Researcher: The target is a tail assembly chaperone: MSDTGYTLKIGDRSWVLADAEETAQAVPARVFRRAARIAQSGESADFAQVEVMFSMLEAAAPVDAVEALEGLPMVRVAEIFRQWMEYKPDGKGASLGE

The starting minibinder is: SKEEKVERIVRKLGLFFKIFTEQVVSYLIAEGKIKDEEQLKKVLERVYELQKKTLENFMKDKEVIEKALKKSRKIQEEVLEEFRKAN

Predicted complex (target, then binder):
């Protein structure tokens, strides 16, 4: 495995997040249970949208990184999410889609 | 290039949306919460609304948003077709 990945820094802590493409198939079951309840309940989509974004991050990040993200303003979480989605491995990408 | 970045982001979002939608629907069917096509369509529309709201709030590039939502609708058509075949 390459050690490259998106580096998340919050305060003095840092984590390397798995690439989104590699983690989509490993989304934990608890994410689907939360999303299913929200999708069925008819509750406000504004509240539920946070759950969709965090479901993607939870597939890529360890629990303490997710907990740290939950402590940030949503503007900062959104910036981090965009950076993670935009991340391109360091150009060693024979596996990236030739 | 900008086009390569957009394609990369849309591909990643598409993979998440596909797995997310399929697993949510499978879970709800297993729980007896989706019993017919009408109930499935309600759940799928709700899933689409969640994905749309998420993209609009967290992505900045309108082309990314539009292309990812097009993938979401295609995924929903596929899920609906698979349900019809099974029932």
């Amino acid at each position: 495995m390459s050690d490259t990945g998106y580096t998340l820094k919050i305060g003095d802590r840092s984590w390397v997040l798995a690439d989104a493409e590699e983690t989509a198939q490993a989304v934990p079951a608890r994410v689907f249970r939360r999303a299913a309840r929200i999708a069925q309940s008819g509750e406000s989509a504004d509240f539920a949208q946070v759950e969709v974004m965090f479901s993607m991050l939870e597939a890529a990040a360890p629990v303490d990184a997710v907990e740290a993200l939950e402590g940030l303003p949503m503007v900062r979480v959104a910036e981090i999410f965009r950076q993670w989605m935009e991340y391109k491995p360091d150009g060693k990408g024979a596996s990236l889609g030739e | 290039s900008k086009e390569e970045k957009v394609e990369r982001i849309v591909r990643k979002l598409g993979l998440f949306f596909k797995i997310f939608t399929e697993q949510v629907v499978s879970y709800l069917i297993a729980e007896g919460k989706i019993k017919d096509e009408e109930q499935l369509k309600k759940v799928l529309e709700r899933v689409y609304e969640l994905q749309k709201k998420t993209l609009e709030n967290f992505m900045k590039d309108k082309e990314v948003i539009e292309k990812a939502l097009k993938k979401s609708r295609k995924i929903q058509e596929e899920v609906l077709e698979e349900f019809r075949k099974a029932n």

Modeller: All structures and binding outcomes here are computed predictions, not measurements.

Researcher: Binder Asn57, in helix 2, hydrogen-bonds to target Gln49. Would N57Q make a stronger or weaker candidate?

Modeller: Stronger, by prediction, so it is kept. Gln57 retains that bond, and binder Leu50 and Phe58 gain contacts with target Val52 and Val50, respectively. The longer amide may let its neighbours settle closer.

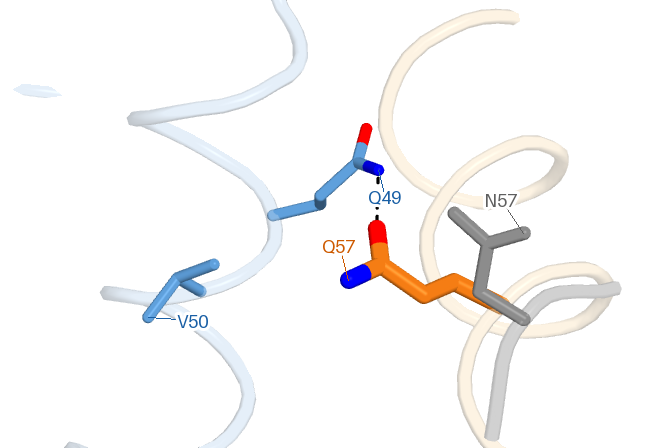
N57Q, with the old side chain gray, the new one orange, and target Gln49 and Val50 blue. Each close-up shows one of several predicted models, with close polar atoms joined by dashes; some don't hold up in repeat predictions, and the text doesn't count them.

Researcher: Binder Leu13, in helix 1, rests against target Met85. Which describes L13I, stronger or weaker than the best design so far?

Modeller: Weaker, as modelled, so leucine stays. Isoleucine still reaches Met85, but branching beside the backbone may fit less well.

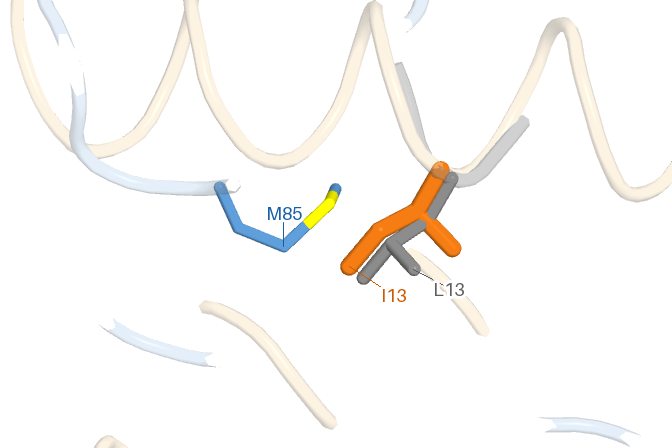
L13I beside target Met85.

Researcher: In helix 1, binder Leu15 touches target Glu21, and binder Phe20 meets target Phe32, Ala35 and Val52. What is the expected effect of L15R+F20M?

Modeller: It is expected to enhance binding, and both swaps carry forward. Arg15 forms a salt bridge with Glu21, while Met20 keeps Phe32 and Val52. Either charge pairing or more flexible packing could be responsible.

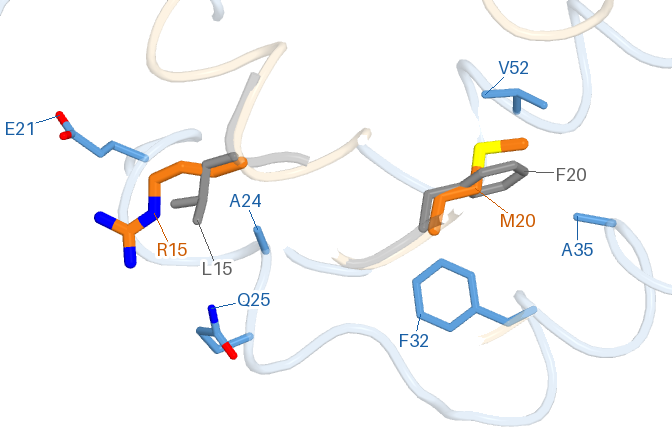
L15R+F20M with target Glu21, Phe32, Ala35 and Val52.

Researcher: Binder Arg8 hydrogen-bonds to the target backbone at Glu86 and Tyr87, binder Arg11 pairs with target Glu21, and binder Val24 touches target Ala35 and Ala36. Would R8E+R11K+V24A be stronger or weaker?

Modeller: Far weaker, by prediction, and it is dropped. No reliable bound arrangement emerges. Losing arginine's hydrogen bonds or valine's bulk may matter, but no swap can be singled out.

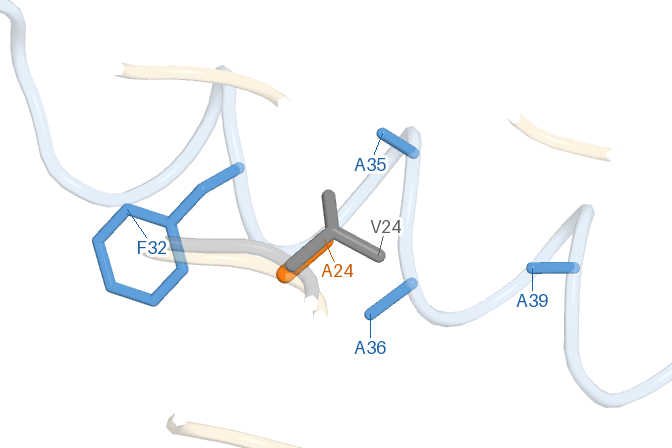
V24A near target Phe32, Ala35, Ala36 and Ala39.

Researcher: Met59, in a binder loop, lies against target Phe81 and Arg82. Is the M59W mutant a stronger binder or a weaker one?

Modeller: A weaker one, as modelled, so methionine remains. Tryptophan adds target Met85, while binder Ile9 loses it. The large ring may simply displace existing packing.

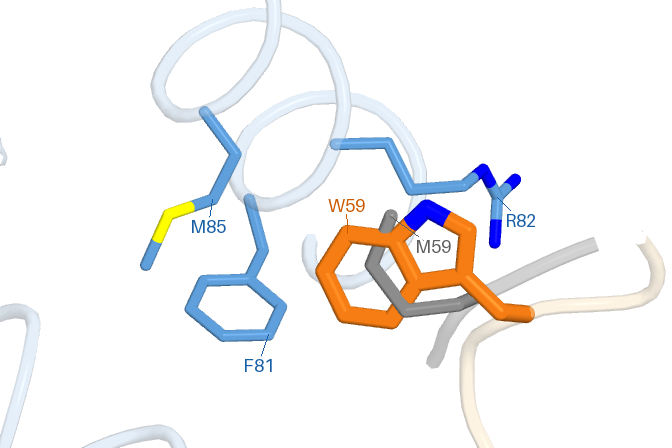
M59W with target Phe81, Arg82 and Met85.

Researcher: Binder Ile9, in helix 1, touches target Met85 and Glu86. What should I expect from I9V?

Modeller: Enhanced binding is predicted, making this the best design so far. Valine keeps both contacts, and binder Phe16 and Leu50 gain target Phe32 and Ala35, respectively. A smaller side chain may seat the helix more comfortably.

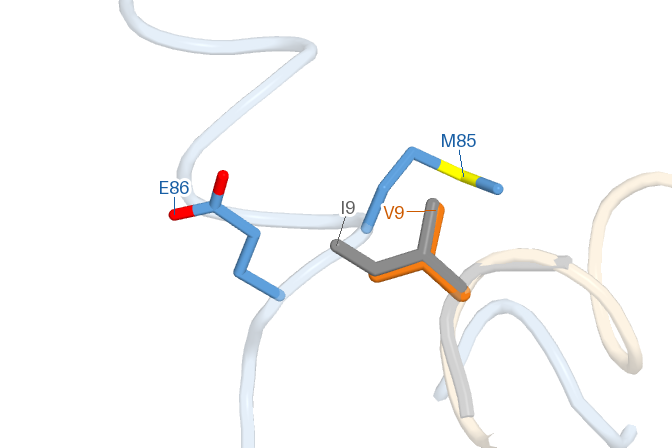
I9V beside target Met85 and Glu86.

Researcher: Binder Lys5 touches target Glu86, binder Arg8 bonds to the target backbone there, and binder Met20 meets target Phe32 and Val52. Would K5Q+R8V+M20E be a stronger or weaker candidate?

Modeller: Much weaker, by prediction, so it is discarded. Its placement is too uncertain to read contacts. Burying glutamate against hydrophobic residues is a plausible cost, as is removing Arg8.

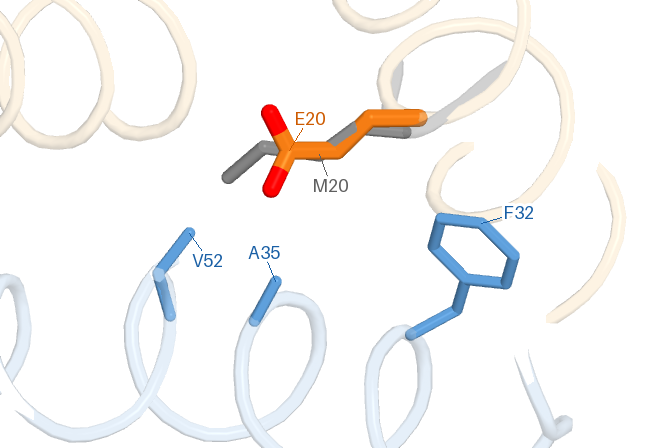
M20E with target Phe32, Ala35 and Val52.

Researcher: Binder Arg11 and Lys12 form salt bridges with target Glu21 and Asp19, respectively. Binder Phe16 sits among target Ala24, Val27, Phe32, Val52 and Met56. Which describes R11K+K12A+F16R, stronger or weaker?

Modeller: Far weaker, as modelled, and it is not kept. There is no dependable pose. Putting charge into a hydrophobic pocket may hurt, as may losing Lys12, which also hydrogen-bonds to the target backbone.

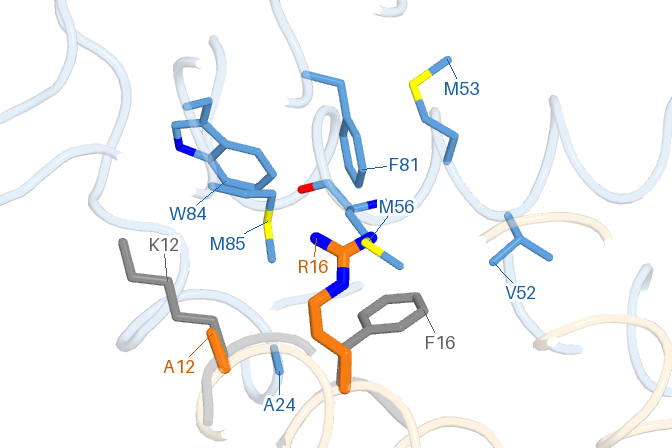
K12A+F16R laid onto the earlier design's pose, near target Ala24, Val52, Met56 and Met85.

Researcher: Binder Arg15 pairs with target Glu21, and binder Ile19 touches target Ala24, Gln25 and Phe32. In helix 2, binder Thr54 meets target Gln49 and Val52. What is the expected effect of R15H+I19N+T54F?

Modeller: Binding is expected to improve, and all three carry forward. His15 touches Ala24 and Gln25, Asn19 hydrogen-bonds to Ala24's backbone, and Phe54 additionally reaches target Met53, Met56 and Phe81. Filling that hydrophobic patch plausibly helps, though the swaps' contributions cannot be separated.

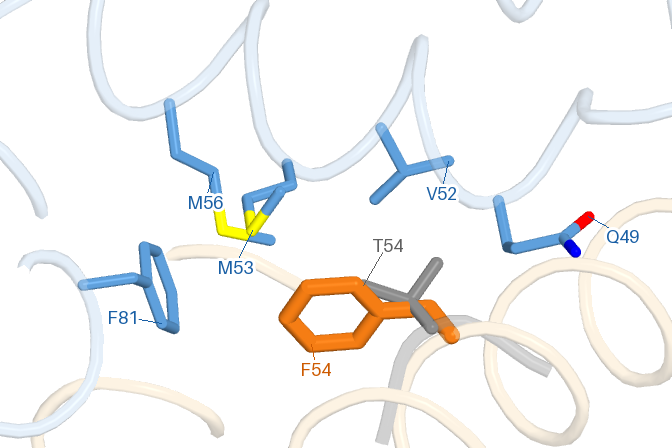
T54F among target Gln49, Val52, Met53, Met56 and Phe81.

Researcher: With binder Phe54 on that patch, would F54Y be stronger or weaker?

Modeller: Far weaker, by prediction, so phenylalanine stays. Tyrosine loses target Val52 and Met56, and binder Phe16 loses target Thr23, Trp84 and Met85. The added hydroxyl probably fits poorly in these nonpolar surroundings.

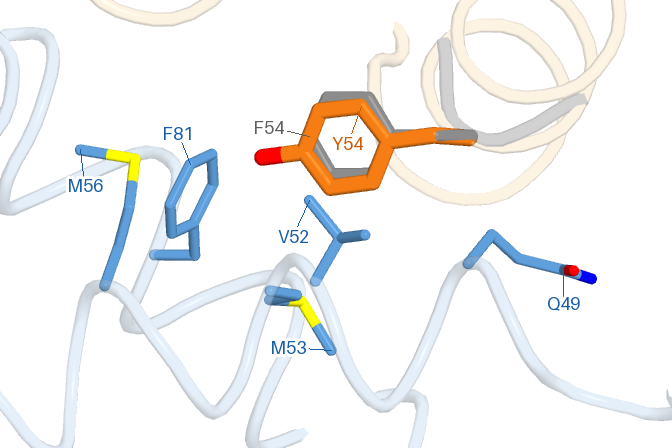
F54Y with target Val52, Met53, Met56 and Phe81.

Researcher: Binder Asn19 bonds to the target backbone at Ala24 and touches target Val27. Is N19L a stronger binder or a weaker one?

Modeller: A weaker one, as modelled, so asparagine remains. Leucine touches target Ala24, Val27 and Phe32, but that packing apparently fails to replace the hydrogen bond.

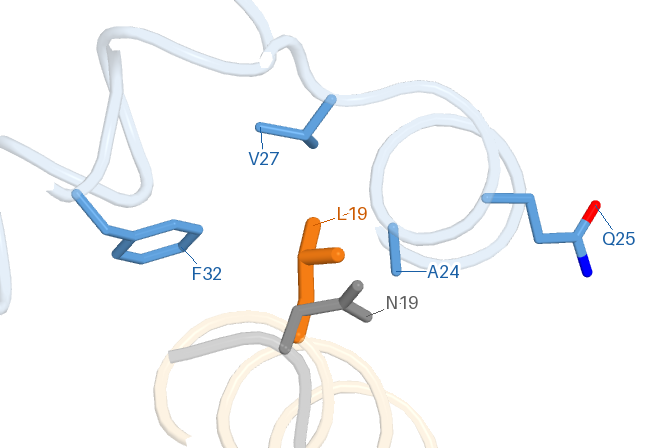
N19L near target Ala24, Val27 and Phe32.

Researcher: Binder Phe16 contacts a target pocket including Met56, Trp84 and Met85. Binder Tyr27 touches target Arg33 and Ala36, and binder Arg46 bonds to the target backbone at Ala39 and Gln40. What should F16Y+Y27W+R46K do?

Modeller: It is expected to diminish binding and is set aside. Tyr16 hydrogen-bonds to target Ser55 and Val52 but leaves Trp84 and Met85. Trp27 loses Ala36, and Lys46 lacks the backbone bonds. Together, these losses may outweigh the gains.

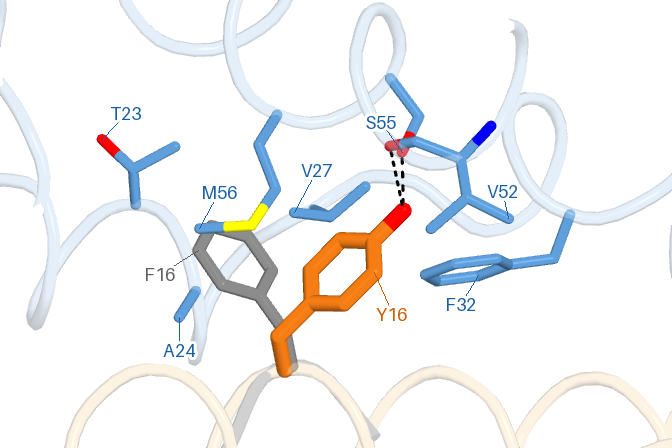
F16Y with target Val27, Phe32, Val52, Ser55 and Met56.

Researcher: Binder Val9 touches target Met85 and Glu86, binder Arg11 pairs with target Glu21, and binder Gln57 bonds to target Gln49. Would V9L+R11H+Q57H be stronger or weaker?

Modeller: Much weaker, by prediction, so none is kept. Leu9 retains its partners, His11 replaces the salt bridge with a hydrogen bond, and His57 touches Gln49 without bonding. Poorer polar pairing or extra bulk at position 9 could contribute.

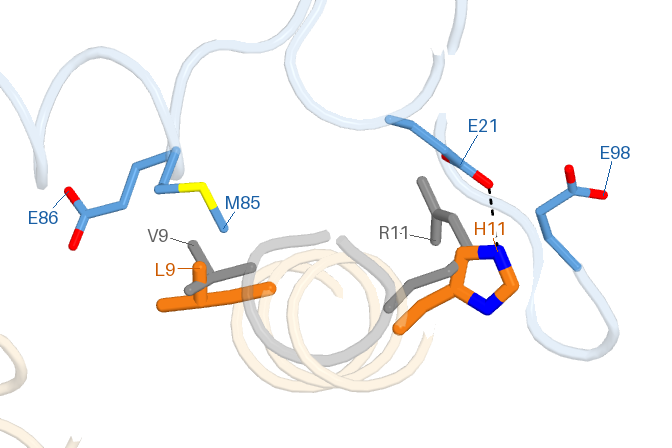
V9L+R11H near target Glu21, Met85 and Glu86.

Researcher: Binder Leu13 still rests on target Met85. Which describes L13V, stronger or weaker?

Modeller: Far weaker, as modelled, so leucine stays. Valine only grazes Met85, and binder Phe17 loses target Met56. Alongside L13I, this suggests that both leucine's reach and its shape matter.

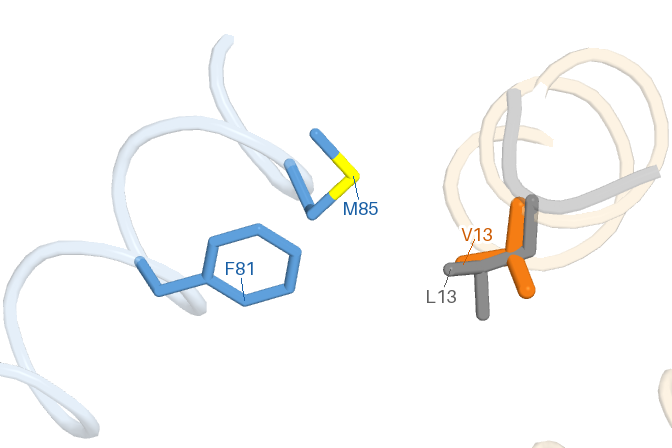
L13V beside target Phe81 and Met85.

Researcher: Binder His15 touches target Ala24 and Gln25, while binder Asn19 bonds to Ala24's backbone. What is the expected effect of H15R+N19L?

Modeller: Diminished binding is expected, and the pair is dropped. Arg15 bonds to target Glu21's backbone without a salt bridge, and Leu19 touches target Ala24 and Phe32. As with N19L alone, losing asparagine's bond may be the cost.

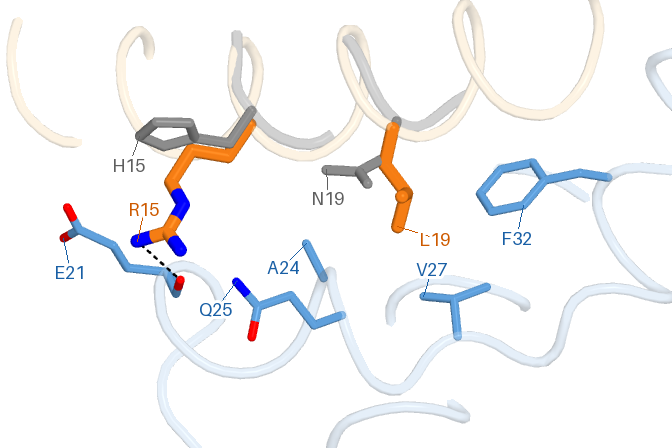
H15R+N19L with target Glu21, Ala24, Gln25 and Phe32.

Researcher: Binder Leu50, in helix 2, touches target Ala35, Ala48 and Val52. Would L50I be stronger or weaker?

Modeller: Neither; it is predicted to be about equivalent, so leucine remains. Isoleucine keeps Ala48 and trades the others for target Ala39, suggesting that this surface accepts either shape.

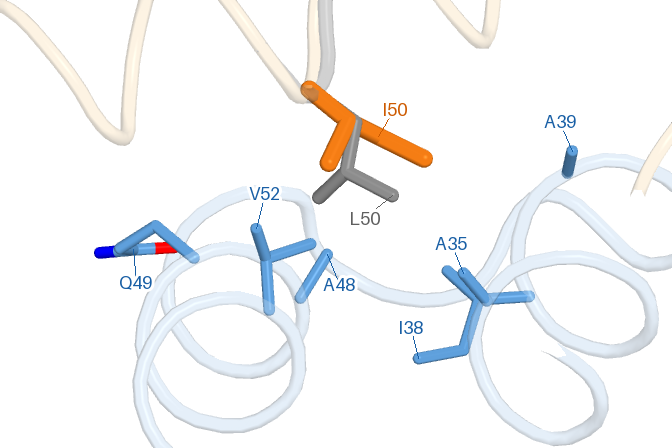
L50I among target Ala35, Ala39, Ala48 and Val52.

Researcher: Which design is best overall?

Modeller: The one carrying I9V+L15H+I19N+F20M+T54F+N57Q, which has a confidently modelled interface and is predicted to bind far better than the start: SKEEKVERVVRKLGHFFKNMTEQVVSYLIAEGKIKDEEQLKKVLERVYELQKKFLEQFMKDKEVIEKALKKSRKIQEEVLEEFRKAN

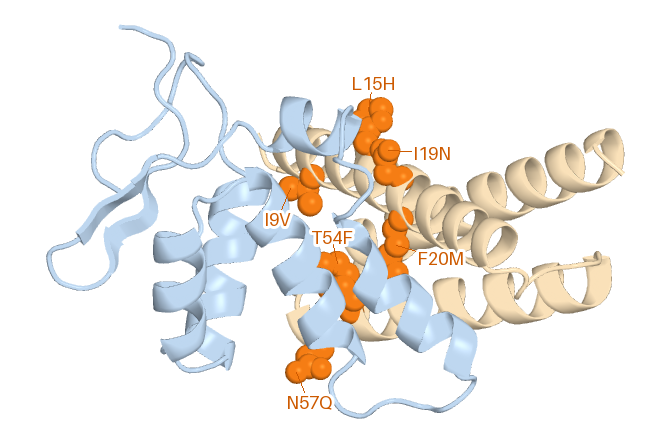
The final complex, with the target pale blue, the binder pale orange and side chains that differ from the start as orange spheres.

Researcher: What does this target want from a binder?

Modeller: The predictions favor a hydrophobic centre: binder Phe54 against target Val52, Met53, Met56 and Phe81, binder Phe16 against target Met56 and Trp84, and binder Met20 against target Phe32. Beside target Met85, they prefer leucine at binder position 13 and compact valine at 9. Position 50 accepts leucine or isoleucine.

Around that centre, they favor polar partners: binder Gln57 for target Gln49, and binder Asn19 for target Ala24's backbone. Binder Arg8, Lys12 and Arg46 bond to the target backbone, and binder Arg11 pairs with target Glu21, though evidence for these four, as for positions 16 and 20, comes only from combined swaps.

The predictions argue against branching beside the backbone at binder position 13, leucine at 19, tyrosine at 54 and tryptophan at 59, and less directly against charge at 16 or 20.